User: The target is a polymerase beta nucleotidyltransferase domain-containing protein from the Terrabacteria group, possibly just one domain of it.

Target sequence: MKNIETIALEVINEYPIKRAAFFGSAARGDMTATSDIDMLVEFLPDTRGILFFSLQIDLEEAFNRTVDLITFDALQHEAKEQFKKNVRQDVRIIYEREN

Starting nanobody: EVQLVESGGGLVQAGGSLRLSCAASGFSIEDLNLYWYRQAPGKEREWVAAINDDGEALYADSVKGRFTISRDNSKNTVYLQMNSLKPEDTAVYYCNVRNGPLHPDRINYWGQGTQVTVSS

Predicted complex (target, then binder):
């Protein structure tokens, strides 16, 4: 039986991803049957912007659920400190490329 | 205050065309990604088409070549032009709005849907 980490990694391996994580209920392990899957991603440098879009669609098809996808870069530039704090509390790295 | 309202659905004969609209209010679509999904009775919701903030579009294989997604940021509206319609296209069509790669907040807004019925 595949879990959400295995499903995510199968998709992520087809993309130029430097690192990926769950946050929110996916990171805590307390998702409901209807919960969205909250993910953070960082692409390798010079990655084309369409790949964020394509990744979100591929993840949603693989999970058969909505995926709320945010980049680590967007999180760092967020002016709202409470949102950044909330996300950072429940981050679980599932993939990180060496180097 | 945040609203997405689909319109343009209806009954059409196979081979016909419809143009769906999804008007957003309470927020700007300018930096957001826009999606169309559909759900037929007794089936799972499926993705149909998407268009990013730069106007680049992606389509599901089942609609490629027949459907065209477009956006008009000045009218805060996304469109789905559906040509060469088939009975298999019968479904409720939903628009959906998501954040782009540089948007820091979680955005996931759905419309209430518009019915498309294609008769043979």
């Amino acid at each position: 039986m595949k879990n959400i980490e295995t499903i995510a990694l199968e998709v992520i391996n087809e993309y130029p991803i430097k690192r990926a994580a769950f946050f929110g209920s996916a990171a805590r392990g307390d998702m409901t049957a209807t919960s969205d899957i909250d993910m953070l991603v960082e692409f390798l440098p010079d990655t084309r912007g369409i790949l964020f879009f394509s990744l979100q669609i591929d993840l949603e098809e693989a999970f058969n659920r909505t995926v709320d996808l945010i980049t680590f870069d967007a999180l760092q530039h967020e002016a709202k400190e409470q949102f950044k704090k909330n996300v950072r509390q429940d981050v679980r790295i599932i993939y990180e490329r060496e180097n | 205050e945040v609203q997405l309202v689909e319109s343009g659905g209806g009954l059409v004969q196979a081979g016909g065309s419809l143009r769906l609209s999804c008007a957003a209010s309470g927020f700007s679509i300018e930096d957001l990604n826009l999606y169309w999904y559909r759900q037929a009775p007794g089936k799972e919701r499926e993705w149909v088409a998407a268009i990013n903030d730069d106007g680049e579009a992606l389509y599901a294989d089942s609609v490629k070549g027949r459907f065209t997604i477009s956006r008009d940021n000045s009218k805060n509206t996304v469109y789905l032009q559906m040509n060469s319609l088939k009975p298999e296209d019968t479904a409720v069509y939903y628009c959906n709005v998501r954040n782009g790669p540089l948007h820091p907040d979680r955005i996931n807004y759905w419309g209430q849907g518009t019915q498309v019925t294609v008769s043979s």

How does the nanobody sit?

Expert: The structures and binding outcomes here are all predictions, with no measured affinities behind them. Numbering is sequential along each chain, not by an antibody scheme.

The binder's Asn33, Tyr35, Ala50, Asn52 and Leu58 surround Phe53 on a target helix. Its CDR3 loop reaches a neighboring strand, with Arg98 and Arg106 forming salt bridges to acidic target residues. Each trial is compared with the working design, the best so far.

User: What happens with Asn108 to Asp?

Expert: Asn108, in CDR3, hydrogen-bonds to target Asp68. The mutation is predicted to improve binding and is carried forward. Asp108 has no steady contact, and the pose shifts. Several hydrogen bonds go, but binder Trp47 gains target Glu61, and binder Leu102 settles on target Ile70 and Ala74. That packing may outweigh the losses.

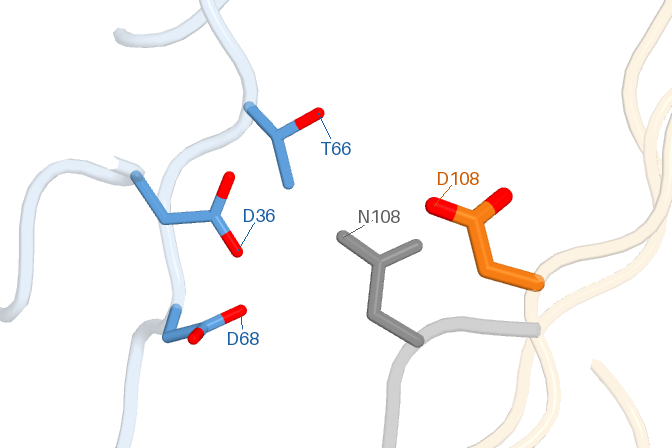
Asn108 to Asp near target Asp36, Thr66 and Asp68, with the old side chain gray, the new orange and target residues blue. Only one of the repeated predictions is pictured each time, with dashes for its possible hydrogen bonds; only those that persist from model to model count as bonds in the text.

User: Ala50 to Thr, Arg98 to Lys and Arg106 to Thr?

Expert: Ala50 rests on target Phe53, while the arginines pair with target Glu60 and Asp68, respectively. The variant comes out far behind in the prediction, with no reliable placement. Crowding at Phe53 or disrupted charge pairing could be responsible.

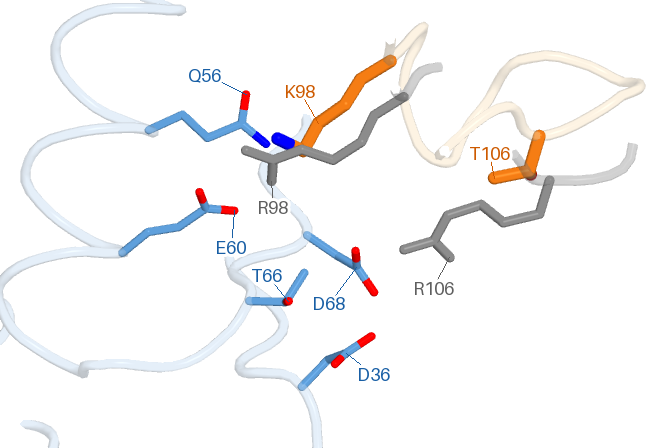
Arg106 to Thr and Arg98 to Lys near target Glu60 and Asp68.

User: Tyr35 to Thr, Ile51 to Arg and Asn52 to Phe?

Expert: Tyr35 lies against target Phe53 and Ile57; Asn52 also meets Phe53, which Ile51 only grazes. This combination is predicted to impair binding severely. No convincing pose emerges, perhaps because the surface cradling Phe53 is reshaped.

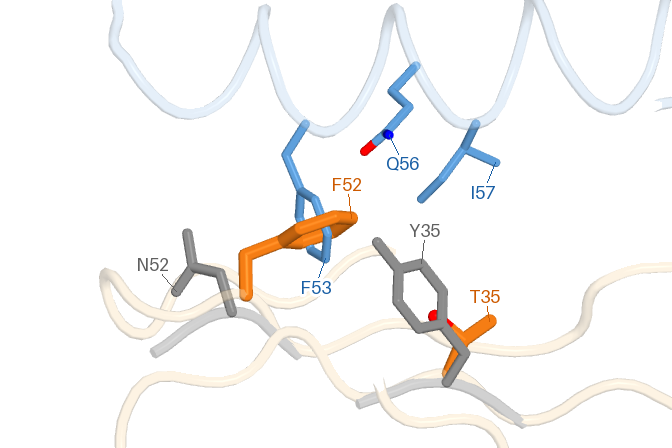
Asn52 to Phe and Tyr35 to Thr, overlaid on the earlier pose, near target Phe53 and Ile57.

User: Ala50 to Asn, Arg98 to Tyr and Asp108 to Ser?

Expert: Ala50 contacts target Phe53, Arg98 pairs with target Glu60, and Asp108 has no lasting partner. The result is expected to be a much weaker binder. Its position is unresolved; losing the charge at 98 is one plausible cause.

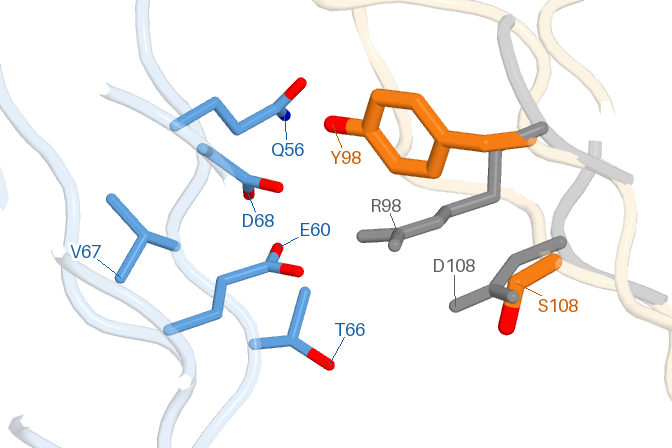
Arg98 to Tyr and Asp108 to Ser, overlaid on the earlier pose, near target Glu60 and Asp68.

User: Ile51 to Val, Leu102 to Pro and Pro104 to Tyr?

Expert: Leu102 covers target Ile70, Ala74 and Phe83, while Ile51 and Pro104 brush target Phe53 and Lys80, respectively. The trial comes out behind in the prediction. Pro102 loses Phe83, though Tyr104 picks it up and binder Arg106 gains target Asp36. Relocating a proline may strain CDR3.

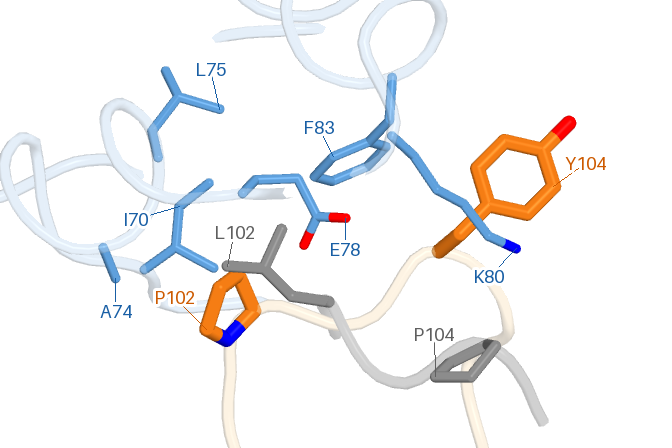
Leu102 to Pro and Pro104 to Tyr near target Ile70, Ala74 and Phe83.

User: Leu34 to Ala, His103 to Ala and Arg106 to Lys?

Expert: Of these, only Arg106 has a steady partner, target Asp68. Together the mutations are predicted to stabilize the complex, and all join the working design. Lys106 bridges target Asp36 and Asp68, Ala103 skims target Lys80, and Ala34 makes no stable contact. Lysine may suit this acidic patch, but its contribution is not isolated.

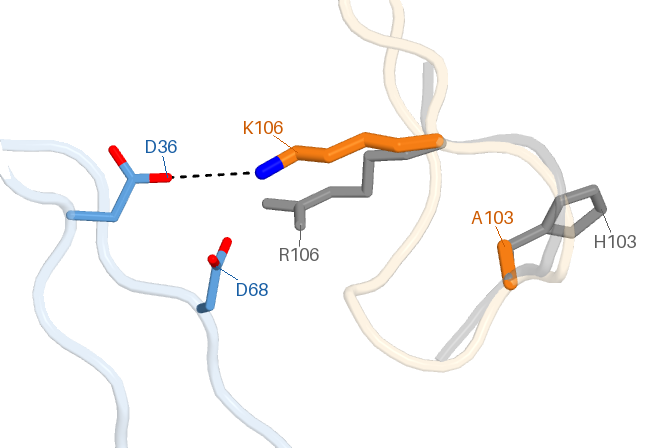
Arg106 to Lys and His103 to Ala, with target Asp36 and Asp68.

User: Glu30 to Ile, Tyr35 to Arg and Gly100 to His?

Expert: Tyr35, in CDR1, sits on target Phe53 and Ile57; the others have no regular contact. The variant is expected to be a stronger binder, so all three are kept. Arg35 retains Ile57 and forms a salt bridge with target Glu60, while Ile30 and His100 stay unengaged. Binder Ala50 gains Ile57, and binder Arg98 gains target Thr66 and the Val67 backbone, although Lys106 lets go of target Asp68. Arginine plausibly fits because its long stem packs while its tip pairs with an acid, but the credit belongs to the set.

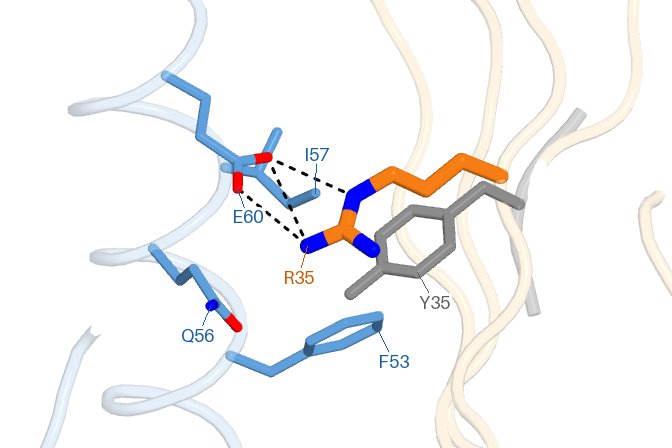
Tyr35 to Arg near target Phe53, Ile57 and Glu60.

User: Leu58 to Val, Lys106 to Tyr and Asp108 to His?

Expert: Leu58, in CDR2, spans target Ile50, Phe53 and Ser54. Lys106 pairs with target Asp36, and Asp108 grazes target Thr66. This set is predicted to destabilize the complex. Val58 misses Ser54, Tyr106 has no steady partner, and His108 still only brushes Thr66. Reduced packing and the lost salt bridge may both matter.

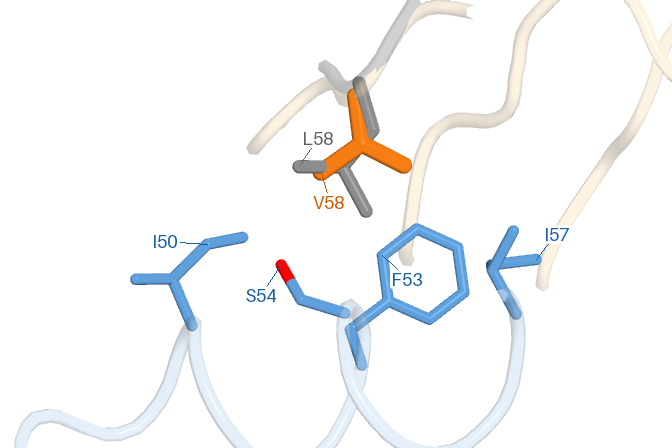
Leu58 to Val near target Ile50, Phe53 and Ser54.

User: What about Ile51 to Arg alone?

Expert: Ile51 makes only glancing contact with target Phe53. The mutation is predicted to impair binding. Arg51 is just as peripheral, but binder Asn33 loses Phe53, and binder Arg98 loses target Thr66 and Val67. Position 51 usually faces a nanobody's core, where a charge could unsettle nearby loops.

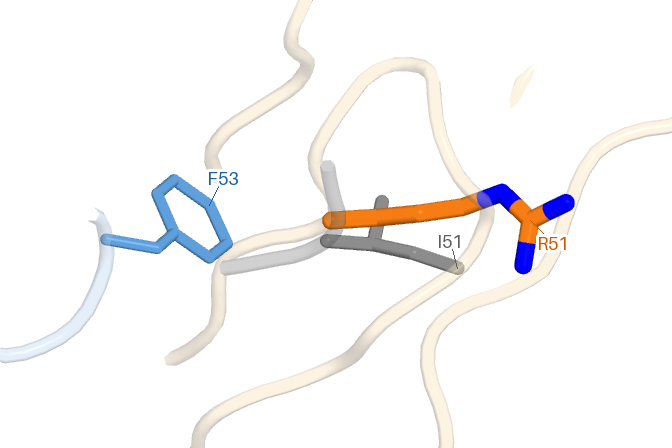
Ile51 to Arg beside target Phe53.

User: Glu56 to Asn, Leu58 to Ile and Arg98 to Ile?

Expert: Glu56 touches target Ile50, and Leu58 covers Ile50, Phe53 and Ser54. Arg98 now bridges target Glu60 and Asp68, besides holding Thr66 and the Val67 backbone. The prediction puts this variant far behind. Asn56 and Ile58 keep their packing, Ile58 adding target Ile57, but Ile98 holds nothing steadily. Losing arginine's polar network is the likeliest explanation.

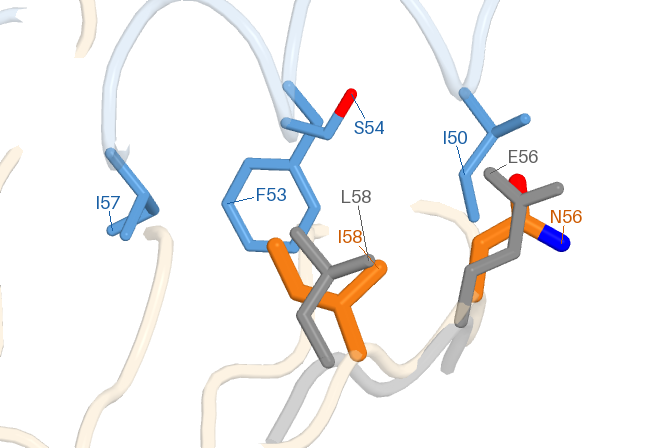
Leu58 to Ile and Glu56 to Asn near target Ile50, Phe53 and Ile57.

User: Ala50 to Gly, Leu102 to Thr and Asp108 to Asn?

Expert: Ala50 meets target Phe53 and Ile57, Leu102 nestles among target Ile70, Ala74, Ala79 and Phe83, and Asp108 skims target Thr66. A weaker binder is expected. All the new residues touch the target only lightly. Binder Arg35 and Asn52 gain contacts, but probably too little to replace the hydrophobic packing.

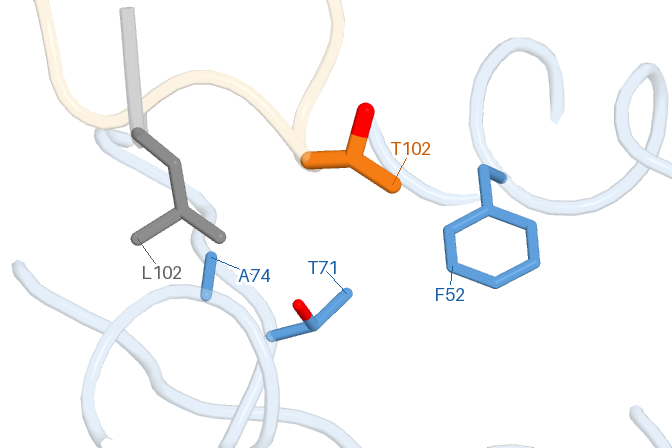
Leu102 to Thr, with the old binder overlaid on the new pose, near target Phe52, Thr71 and Ala74.

User: And Asn52 to Phe alone?

Expert: Asn52, in CDR2, leans on target Phe53. The mutation is predicted to destabilize the complex greatly. The new ring reaches target Ile50 as well as Phe53, but binder Asn33 and Ala50 lose Phe53, and binder Arg35 loses target Ile57. The extra bulk seems to pry its neighbors away.

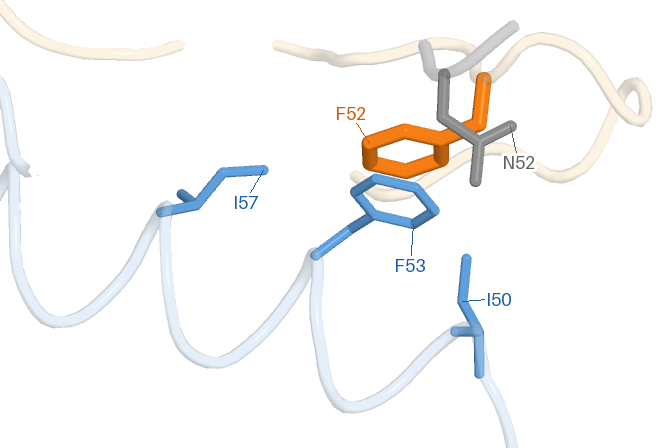
Asn52 to Phe near target Ile50, Phe53 and Ile57.

User: Ile51 to His, Arg98 to Gln and Pro101 to Leu?

Expert: Ile51 brushes target Phe53, Arg98 bridges target Glu60 and Asp68, and Pro101 rests on target Asp68 and Ile70. These mutations are predicted to impair binding heavily, leaving no trustworthy pose. Glutamine cannot form salt bridges, and removing proline may loosen CDR3, but the effects cannot be separated.

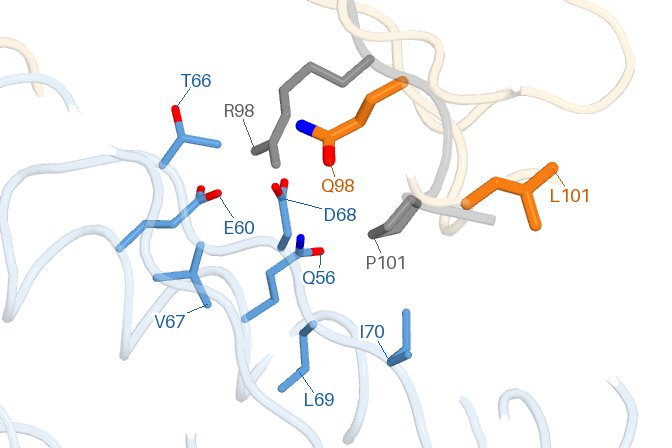
Arg98 to Gln and Pro101 to Leu near target Glu60, Asp68 and Ile70.

User: Leu58 to Glu?

Expert: Leu58 lies across target Ile50, Phe53 and Ser54. This single mutation comes out far behind in the prediction, without a dependable pose. Burying a charge against that largely hydrophobic patch is probably costly.

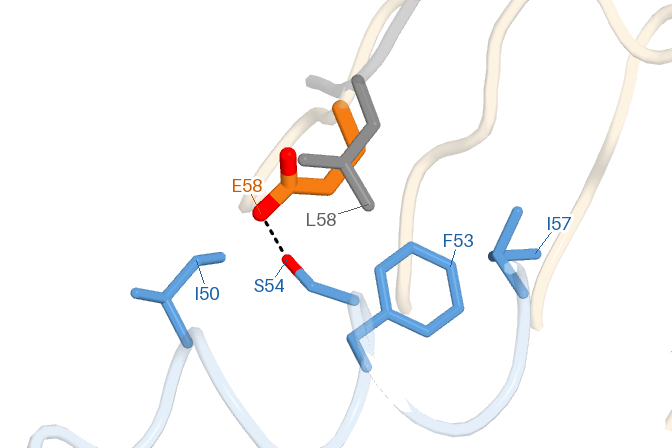
Leu58 to Glu near target Ile50, Phe53 and Ser54.

User: Asn33 to Tyr?

Expert: Asn33, in CDR1, sits against target Phe53. Tyrosine is expected to make a weaker binder. It keeps Phe53, and binder Lys106 even regains target Asp68, so the contacts do not explain the decline.

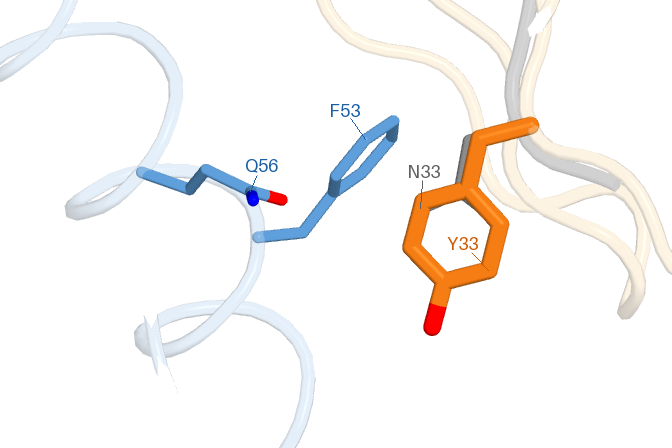
Asn33 to Tyr near target Phe53 and Gln56.

User: Asp108 to His alone?

Expert: Asp108 only grazes target Thr66. Predicted binding is essentially unchanged, and the working design keeps aspartate. His108 packs against Thr66 while binder Arg98 loses it, apparently an even trade. This suggests that Val58, Tyr106 or both caused the earlier setback involving His108.

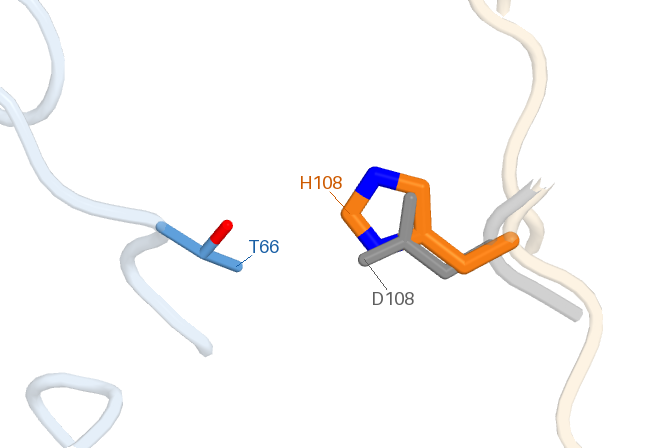
Asp108 to His beside target Thr66.

User: Asn33 to Trp?

Expert: Asn33 again starts against target Phe53. Tryptophan is predicted to destabilize the complex markedly. It spreads over target Phe52, Phe53 and Gln56, but binder Leu58 loses target Ile50, and binder Leu102 loses target Ala79. Together with the tyrosine result, this suggests little room for large rings.

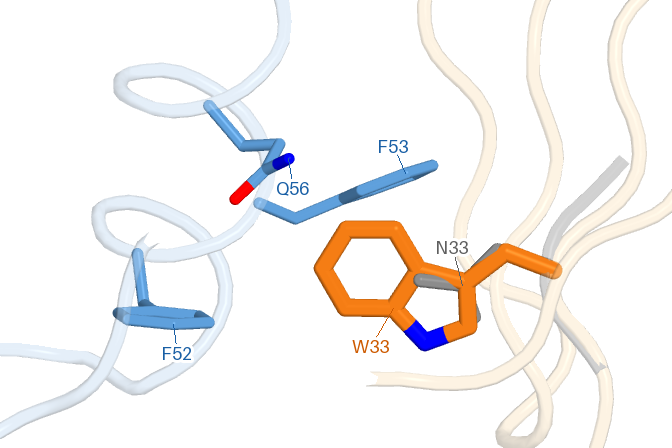
Asn33 to Trp near target Phe52, Phe53 and Gln56.

User: Which design is best overall?

Expert: The working design carrying Ile30, Ala34, Arg35, His100, Ala103, Lys106 and Asp108 comes out far ahead of the start in the prediction, with moderate confidence in its interface.

Its sequence: EVQLVESGGGLVQAGGSLRLSCAASGFSIIDLNARWYRQAPGKEREWVAAINDDGEALYADSVKGRFTISRDNSKNTVYLQMNSLKPEDTAVYYCNVRNHPLAPDKIDYWGQGTQVTVSS

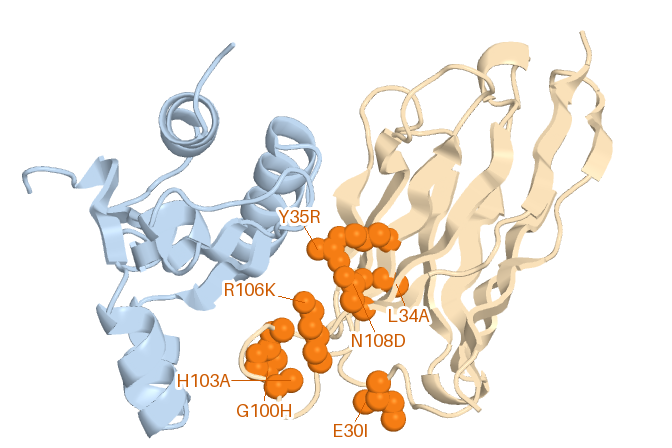
The whole complex, with the target pale blue, the binder pale orange and side chains that differ from the start as orange spheres.

User: What does this target want from a binder?

Expert: The predictions favor a snug fit around target Ile50, Phe53 and Ile57, with compact binder residues at 33, 50 and 52 and hydrophobic Leu58. Binder Trp47 packs on target Ile57 and Glu61, while Pro101 and Leu102 cover the region around target Ile70.

They also favor positive side chains facing the target's acids: Arg35 and Arg98 at Glu60, Arg98 at Asp68, and Lys106 at Asp36. Every variant replacing Arg98 falls far behind, though each carries other mutations too. Position 108 looks more tolerant, accepting aspartate or histidine.

The changes to avoid, by these predictions, are large aromatics at binder positions 33 and 52, arginine at 51 and glutamate at 58. Extra contacts from a bulky residue seem to help little when they displace its neighbors.